# Shaping an antibody interface against a transposase

The target is a transposase, or possibly one domain of it, and the binder is an antibody Fv.

Target sequence: MGAQSDYLPAGLPHNRGLWPQAYRDLENLDLKASRLIKQLKLRKISRATIFMEIEKTPGDQREFFRTRLNYWREVMNP

Starting design: VH: QITLKESGPTLVKPTQTLTLTCTFSGFSLTNSWVRDSWIRQPPGKALEWLASIQFYDKQDYNPSLKSRLTVTKDTSKNQVVLTMTNMDPVDTATYYCARSESSGLDYWGQGTLVTVSS VL: DIQMTQSPSSLSTSVGDRVTITCRASQDIIKDLAWYQQKPGKAPKLLIYDASKLASGVASRFSGSGSGTDFTFTISSLQPEDVATYFCQQTLTAPGTFGQGTKLEIK

In silico complex, binder last:
């Protein structure tokens, strides 16, 4: 069972290959955010690494990515 | 090419609710990161951001106006709707809808002047 | 809210001159800044996004630079058709606040 994703619409098919690409992109950014925060909690990366990953993210995607980084930070309390 | 057009009343009395509709026309590509925004500009003054709605239905509002604003969308009609309650003469402005497909607002409607007076 | 302060508020200069307009954010906005041109009676037009990226179809005499809190917009050689008001906007987070504008005129 995957993490609850309130940014996905109801009724998406089980097969992710049938999703509109933008929703796959949202989920991929969320997974990346989760991985980065887990590594931050494990002290494998620094906060400076998180800021660099935000800067590398396309401008139109940064707001969502930051929102998910903050969500995972609160959930994991790193 | 996407074009946007605002529609709704041009004259509103104080205390009334303003409802504006933004209608998108032209070819629409899937897989784009899209945000639709409402912006206003009082005559001769700066632009003021009001509200936006993301393609994944996240809504954001100007905090100073949040209690008065609602933004919704209807993808089947290619429309985004702004509702602003309790209008006052200071709300007289040109109201724009705009769409970002980059991080900036790439597409703008021509704007509609809304005058609030008794 | 992130405040955006533009300077100068107005500017009068000659065709062919280099024009520089600045925009300061009240807090770090990375590179999430856009520049717009607005002519009287018209909607704004996006010129620059992500601080330095030229929007599609925009002339190469327009450019932007900066990061963090201090940003610069430049017209390398002013043309008659560049008479307009110019706005910056932070695009980091809602509300996407605008600068107050810079009115550019030809002397």
């Amino acid at each position: 069972m995957g993490a609850q994703s309130d940014y996905l619409p109801a009724g998406l098919p089980h097969n992710r290959g049938l999703w509109p690409q933008a929703y796959r992109d949202l989920e991929n950014l969320d997974l990346k955010a989760s991985r980065l925060i887990k590594q931050l909690k494990l002290r494998k990366i620094s906060r400076a690494t998180i800021f660099m990953e935000i800067e590398k993210t396309p401008g139109d995607q940064r707001e969502f990515f930051r929102t998910r980084l903050n969500y995972w930070r609160e959930v994991m309390n790193p | 090419q996407i074009t946007l057009k605002e529609s709704g009343p041009t004259l509103v009395k104080p205390t009334q609710t303003l409802t504006l509709t933004c209608t998108f026309s032209g070819f629409s590509l899937t897989n784009s990161w899209v945000r639709d925004s409402w912006i206003r500009q009082p005559p001769g003054k700066a632009l003021e951001w009001l509200a936006s709605i993301q393609f994944y239905d996240k809504q954001d509002y100007n905090p100073s106006l949040k209690s008065r604003l609602t933004v919704t969308k209807d993808t089947s009609k290619n429309q985004v709707v702004l509702t602003m309650t309790n209008m006052d003469p200071v709300d007289t402005a040109t109201y724009y809808c705009a769409r970002s497909e980059s991080s900036g607002l790439d597409y703008w409607g021509q704007g509609t002047l809304v005058t609030v007076s008794s | 809210d992130i405040q955006m302060t533009q300077s100068p508020s107005s500017l009068s200069t000659s065709v062919g001159d280099r024009v520089t307009i600045t925009c300061r954010a009240s807090q770090d906005i990375i590179k999430d800044l856009a520049w717009y041109q607005q002519k009287p009676g018209k909607a704004p037009k996006l010129l620059i996004y992500d601080a330095s990226k030229l929007a599609s179809g925009v002339a190469s005499r327009f450019s932007g630079s900066g990061s963090g809190t201090d940003f610069t917009f430049t017209i390398s050689s002013l043309q008659p058709e560049d008479v307009a008001t110019y706005f910056c906007q932070q695009t980091l987070t809602a509300p996407g606040t605008f600068g107050q504008g810079t009115k550019l005129e030809i002397k």

The site is mostly helical. Target Ala22, Tyr23, Leu26, Leu29 and Phe64, with Tyr7 from a loop, offer hydrophobic surface, while Asp25, Glu55, Asp60, Arg62, Glu63 and Arg66 supply charges. Numbering runs sequentially along each chain and follows no antibody convention.

Each mutant is compared with the template, the best design so far. All structures and binding effects described here are computed, not measured.

## CDR-H2 and the hydrophobic surface

The first mutant changes heavy-chain Asn31 to Gln, Tyr56 to Leu and Asp60 to Glu. Predicted affinity is greatly reduced. In the template, heavy-chain Tyr56 lies against target Tyr7, Leu26 and Phe64, a surface that leucine may cover poorly. Glu at heavy-chain position 60 retains a negative charge that sat near target Glu63. The mutant cannot be placed reliably, so the cause remains uncertain.

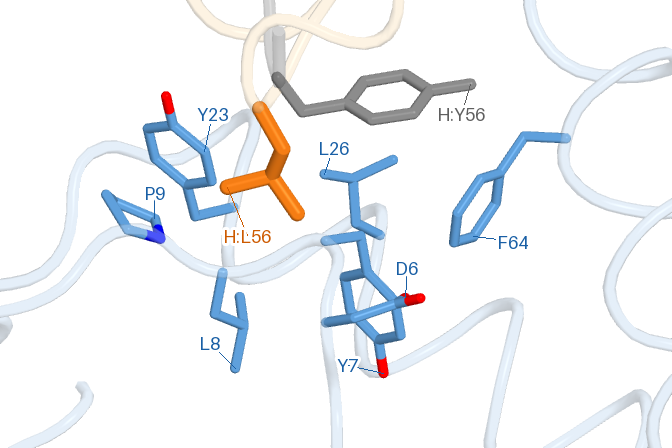
Heavy-chain Tyr56 to Leu, overlaid on the template's pose near target Tyr7, Leu26 and Phe64, with the old side chain gray, the new one orange and target residues blue. Only one of the repeated predictions is pictured each time, with dashes for its possible hydrogen bonds; only those that persist from model to model count as bonds in the text.

With heavy-chain Phe55 to Leu and light-chain Leu92 to Asn, modelled affinity decreases sharply. The template's Phe55 rests against target Ala22, Tyr23 and Leu26, and its Leu92 against target Arg66. No dependable pose emerges, but both replacements give up nonpolar surface.

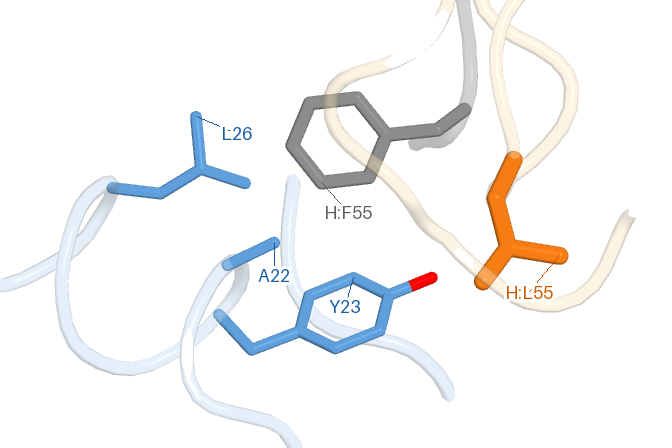
Heavy-chain Phe55 to Leu, overlaid on the template's pose beside target Ala22, Tyr23 and Leu26.

## The CDR3 loops and their neighbours

Heavy-chain Glu101 to Tyr with light-chain Leu92 to Phe is a predicted improvement. Position 101 only grazes target Asp60 with either side chain. Phe92 keeps the packing and backbone hydrogen bond to target Arg66, and its ring may support that arginine better. Light-chain Asp32 gains a salt bridge to Arg66, and light-chain Thr93 a hydrogen bond to target Glu63. Both replacements enter the template.

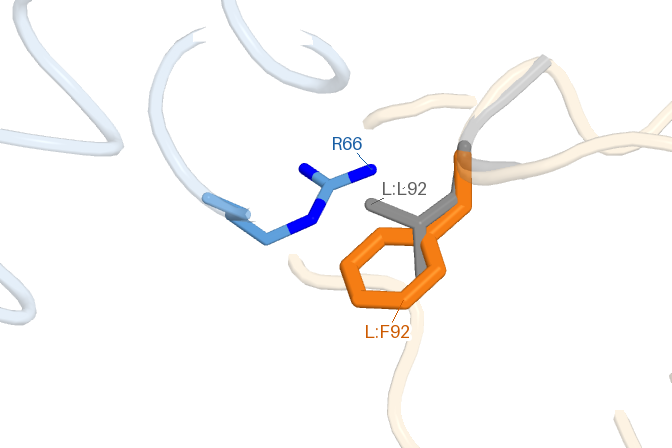
Light-chain Leu92 to Phe beside target Arg66.

Computed affinity after heavy-chain Tyr101 to Lys and Ser102 to Asn is essentially unchanged. Lys101 makes a backbone hydrogen bond to target Asp60, and Asn102 reaches target Pro58 and Gln61. However, heavy-chain Trp33 loses its contact with target Ala22 and its hydrogen bond to target Asp25. Gains and losses may cancel, and the template stands.

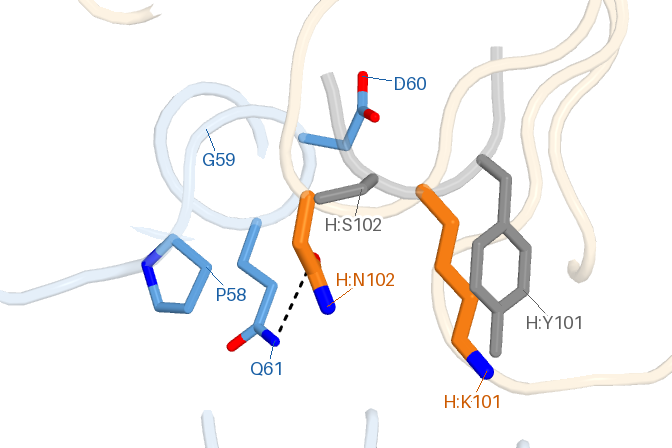
Heavy-chain Tyr101 to Lys and Ser102 to Asn near target Pro58, Asp60 and Gln61.

The mutant with heavy-chain Phe55 to Tyr and light-chain Asp32 to Lys has much lower predicted affinity. Its geometry is uncertain, but Asp32 had paired with target Arg62 and Arg66, which should repel a lysine. The added hydroxyl at position 55 may also suit its hydrophobic surroundings poorly.

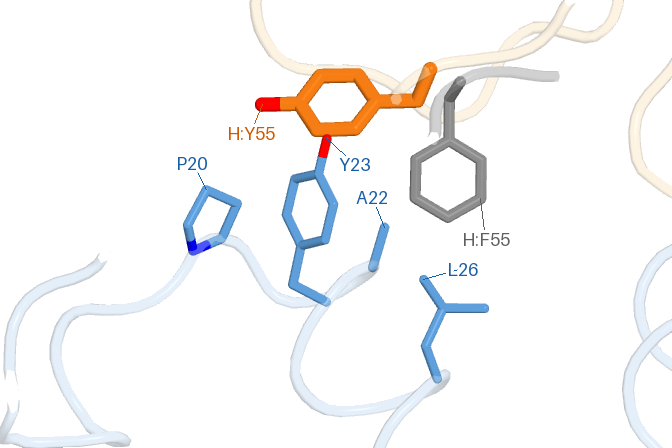
Heavy-chain Phe55 to Tyr, superimposed on the template's pose near target Ala22, Tyr23 and Leu26.

Heavy-chain Gln59 to Lys and Tyr101 to Glu, together with light-chain Gly96 to Tyr, give a computed improvement. Where glycine made no lasting contact, Tyr96 lies against target Glu63 and hydrogen-bonds to it, while heavy-chain Arg35 loses its salt bridge to that glutamate. Heavy-chain Trp33 trades its hydrogen bond to target Asp25 for one to the backbone of target Asp60. Lys59 and the restored Glu101 hardly engage the target, so Tyr96 is a plausible contributor, though it is not tested alone. All three are carried forward.

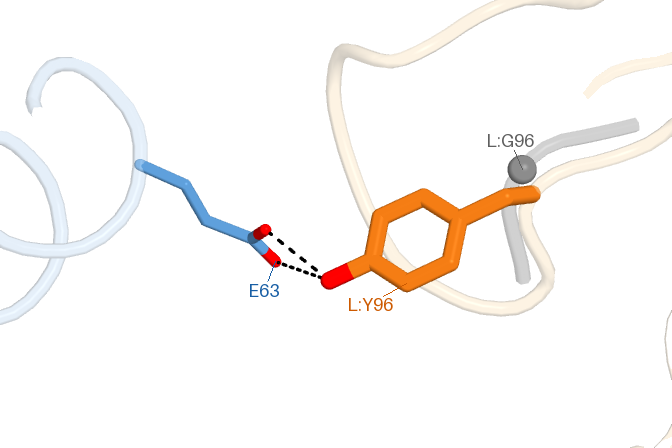
Light-chain Gly96 to Tyr beside target Glu63.

After heavy-chain Asn31 to Gln and light-chain Phe92 to His, expected affinity is reduced. Gln31 gives up a faint contact with target Ala22, while His92 preserves the interactions with target Arg66. These local changes explain little, although heavy-chain Trp33 also loses its hydrogen bond to target Asp60.

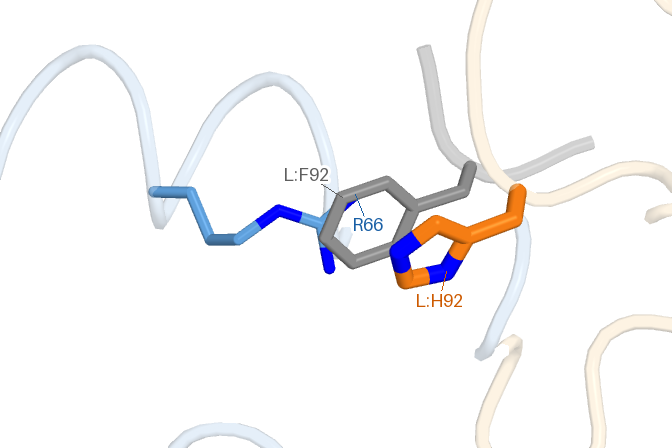
Light-chain Phe92 to His beside target Arg66.

## The CDR1 and CDR2 loops

With heavy-chain Trp33 to Val, heavy-chain Ser103 to Asp and light-chain Ile30 to Thr, predicted affinity falls steeply. The template's Trp33 spans two helical stretches of the target, touching Asp25, Leu26 and Leu29 in one and Asp60, Gln61 and Phe64 in the other. Valine is probably too small to do the same. The other replacements alter residues that met target Gly59 and Glu55, and no trustworthy pose remains to distinguish their effects.

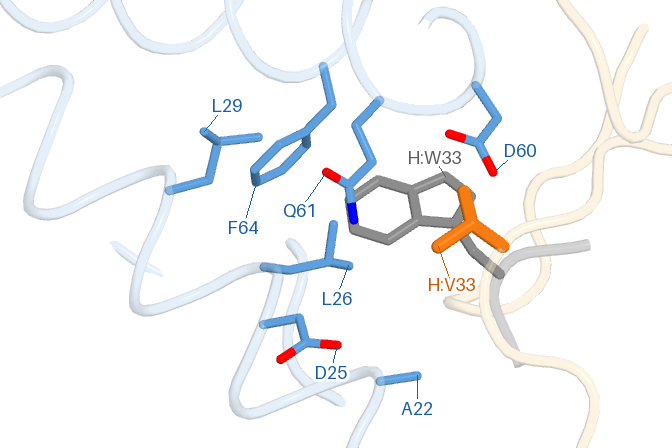
Heavy-chain Trp33 to Val among target Asp25, Leu26, Leu29, Asp60, Gln61 and Phe64.

Heavy-chain Phe55 to Val with Glu101 to Lys is a modelled setback. Val55 still touches target Ala22 but loses Leu26 and Tyr23, including the backbone hydrogen bond to the latter. Lys101 stays at the fringe of target Asp60, so the shorter reach of valine is the likelier explanation.

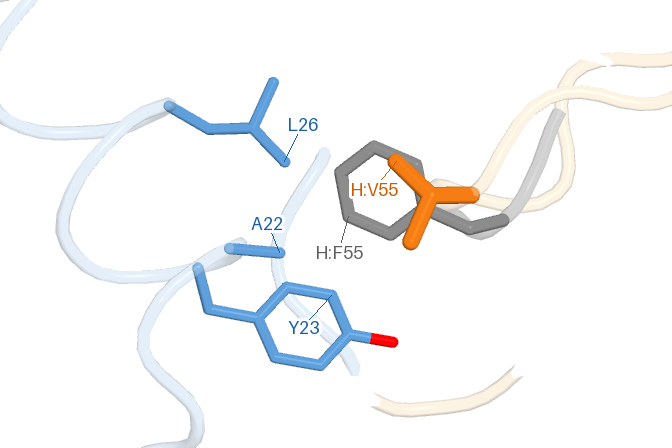
Heavy-chain Phe55 to Val near target Ala22, Tyr23 and Leu26.

Predicted affinity after heavy-chain Arg35 to His, light-chain Asp50 to Glu and light-chain Thr93 to Asn is reduced. Glu50 keeps the salt bridge to target Arg62 and adds contact with Gly59. His35 loses a marginal contact with target Glu63, and Asn93 hydrogen-bonds to target Arg66 in place of Glu63. Light-chain Asp32 loses its bridge to Arg66, and light-chain Lys31 comes near the like charge of Arg62. The rearranged charge network may cost more than the new contacts return.

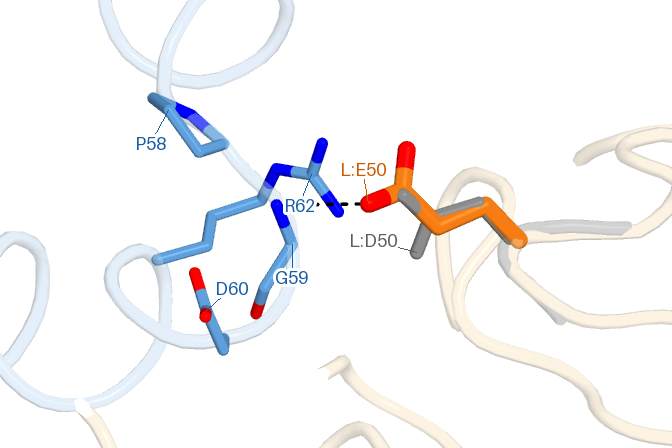
Light-chain Asp50 to Glu near target Gly59 and Arg62.

For the mutant with heavy-chain Trp33 to Thr and Phe55 to Ile, computed affinity decreases greatly. Both aromatic side chains had touched target Leu26 and its neighbours. Their smaller, branched substitutes probably cannot cover that surface, and the complex has no well-defined arrangement.

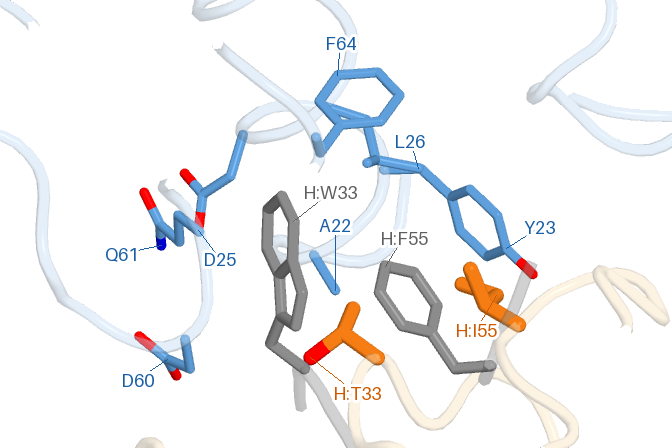
Heavy-chain Trp33 to Thr and Phe55 to Ile, overlaid on the template's pose near target Tyr23, Leu26 and Phe64.

Heavy-chain Tyr56 to Ile with light-chain Ile30 to Asn is a large predicted setback. Isoleucine is hydrophobic but lacks the flat ring that met target Tyr7 and Phe64, which suggests that shape matters here. Asn30 also replaces the side chain that leaned on target Glu55. The pose is unresolved, and either change could contribute.

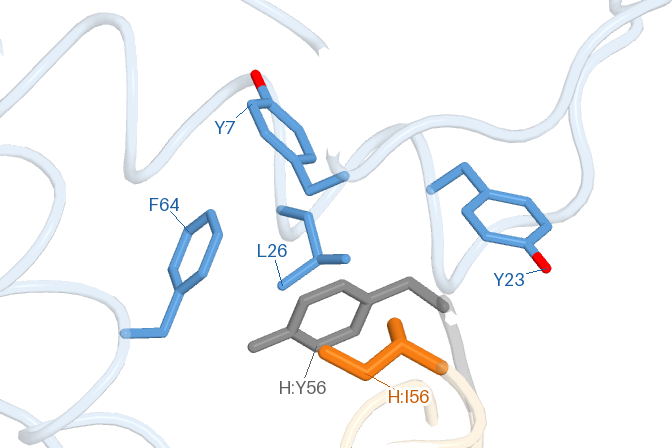
Heavy-chain Tyr56 to Ile near target Tyr7, Tyr23, Leu26 and Phe64.

Modelled affinity after heavy-chain Tyr56 to Asn and light-chain Thr93 to Ala is strongly reduced. Asn56 offers a small polar group to a hydrophobic surface, and Ala93 has no hydroxyl to donate to target Glu63. These are inferences from the template, since the mutant yields no credible placement.

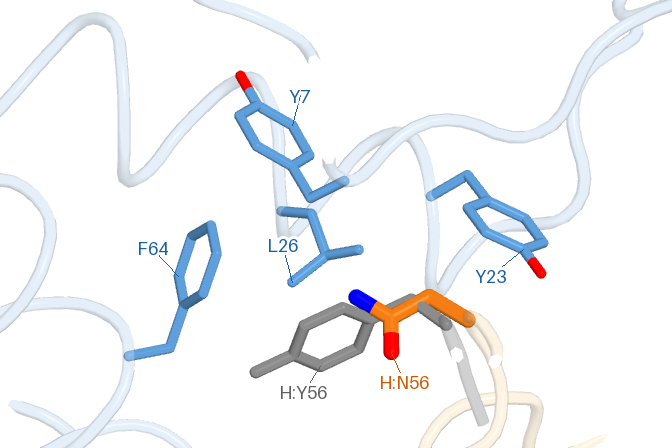
Heavy-chain Tyr56 to Asn, superimposed on the template's pose near target Tyr7, Leu26 and Phe64.

## Around the target's Asp60 helix

With heavy-chain Gln54 to Trp and Leu105 to Ile, predicted affinity increases. Trp54 brushes target Asp60 and Glu63, where glutamine had no stable contact, and position 105 has none before or after. The contacts do not explain the gain, though better support of the binding loops is conceivable. Both replacements join the template.

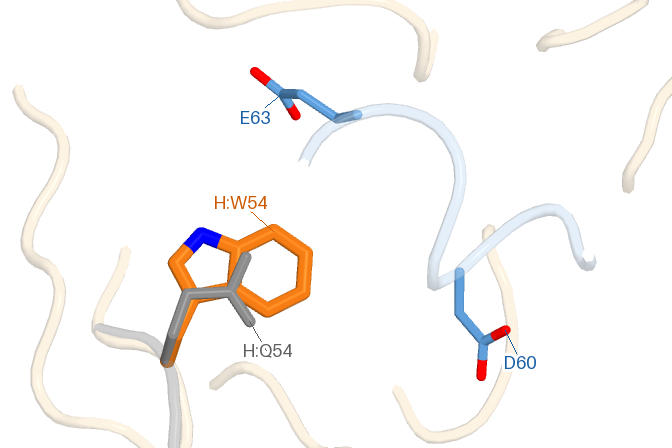
Heavy-chain Gln54 to Trp near target Asp60 and Glu63.

Heavy-chain Glu101 to Arg with light-chain Asp32 to Glu is a major computed setback. Locally little changes: Glu32 still bridges target Arg62 and Arg66, and Arg101 only skims target Asp60. Farther away, heavy-chain Trp33 loses target Leu29 and its hydrogen bond to Asp60, and heavy-chain Phe55 loses its bond to target Tyr23. The longer side chains may shift the antibody enough to unseat these rings.

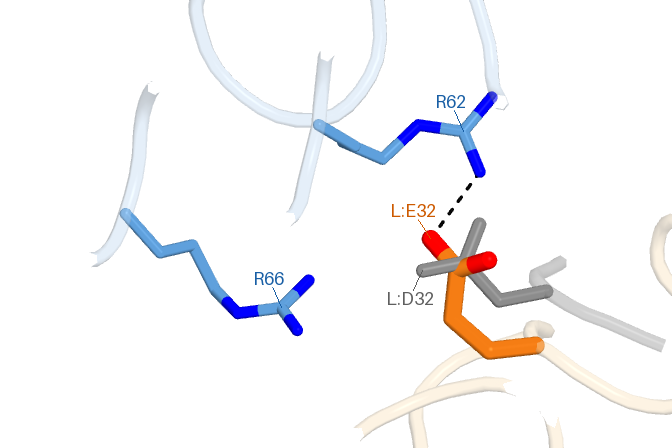
Light-chain Asp32 to Glu beside target Arg62 and Arg66.

Expected affinity after heavy-chain Trp33 to Lys, heavy-chain Ser102 to Ile and light-chain Asp50 to Tyr is much reduced. Lys33 touches target Ala22 and pairs with Asp25, but the broad packing of tryptophan is gone. Tyr50 exchanges a salt bridge with target Arg62 for a hydrogen bond, light-chain Asp32 loses its bridge to target Arg66, and Ile102 remains peripheral. The new charge pair apparently cannot offset these losses.

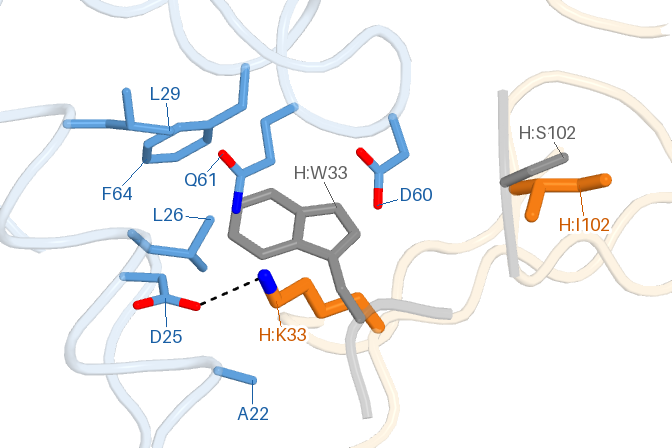
Heavy-chain Trp33 to Lys and Ser102 to Ile near target Ala22, Asp25, Leu26 and Asp60.

The mutant combining heavy-chain Phe55 to Met, heavy-chain Glu101 to His and light-chain Phe92 to Asp has far lower predicted affinity. It removes rings that lay against target Tyr23 and Arg66. Flexible methionine may be a poor substitute, and although aspartate could in principle pair with arginine, no reliable structure supports that pairing.

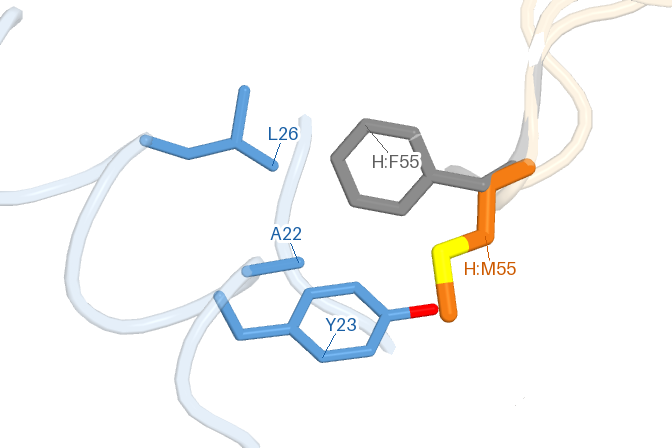
Heavy-chain Phe55 to Met, overlaid on the template's pose beside target Ala22, Tyr23 and Leu26.

Heavy-chain Glu101 to Gln and Gly104 to Glu, with light-chain Ile30 to Gly, amount to a large modelled setback. Gly30 loses the contact with target Glu55, and Glu104 brings a negative charge to the edge of target Asp60, where Gln101 remains marginal. Heavy-chain Trp33 and Phe55 both lose their hydrogen bonds to the target, suggesting that the disturbance spreads across the interface.

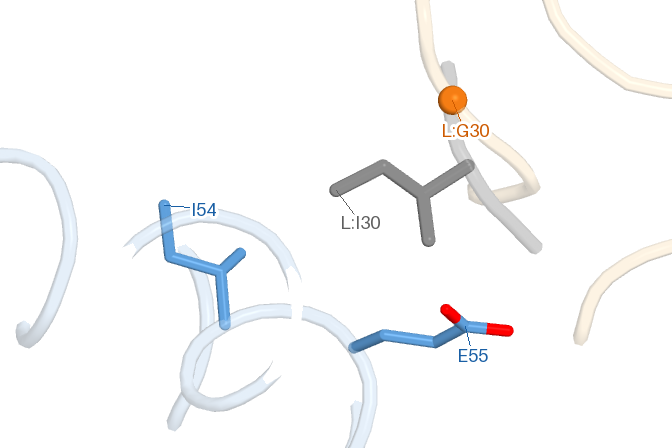
Light-chain Ile30 to Gly near target Ile54 and Glu55.

## The assembled interface

The best design overall carries heavy-chain Gln54 to Trp, Gln59 to Lys and Leu105 to Ile, with light-chain Leu92 to Phe and Gly96 to Tyr. It is predicted to bind far better than the starting design, and its interface is modelled with confidence.

Final design: VH: QITLKESGPTLVKPTQTLTLTCTFSGFSLTNSWVRDSWIRQPPGKALEWLASIWFYDKKDYNPSLKSRLTVTKDTSKNQVVLTMTNMDPVDTATYYCARSESSGIDYWGQGTLVTVSS VL: DIQMTQSPSSLSTSVGDRVTITCRASQDIIKDLAWYQQKPGKAPKLLIYDASKLASGVASRFSGSGSGTDFTFTISSLQPEDVATYFCQQTFTAPYTFGQGTKLEIK

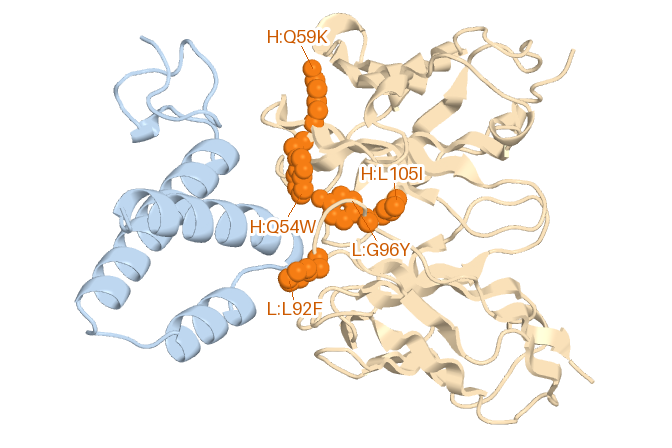
The final complex, with the target pale blue, the binder pale orange and side chains that differ from the start as orange spheres.

The predictions favor an aromatic core of heavy-chain Trp33, Phe55 and Tyr56 over the target surface around Tyr23, Leu26 and Phe64. Every mutant that replaces one of these fares worse, although each also carries other changes.

On the light chain, they favor aspartates at 32 and 50 facing target Arg62, with Asp32 also reaching Arg66. They likewise favor a nonpolar ring at 92 against Arg66, hydroxyl-bearing Thr93 and Tyr96 toward target Glu63, and hydrophobic Ile30 against target Glu55. In CDR-H3, small heavy-chain Ser103 sits against target Gly59, while position 101 shows no clear preference.

The predictions argue against shrinking the aromatic residues or making them more polar, and against placing positive charge opposite the target's arginines. Even lengthening an aspartate to glutamate calls for caution, because a mutant can keep its local salt bridges while losing contacts in the aromatic core.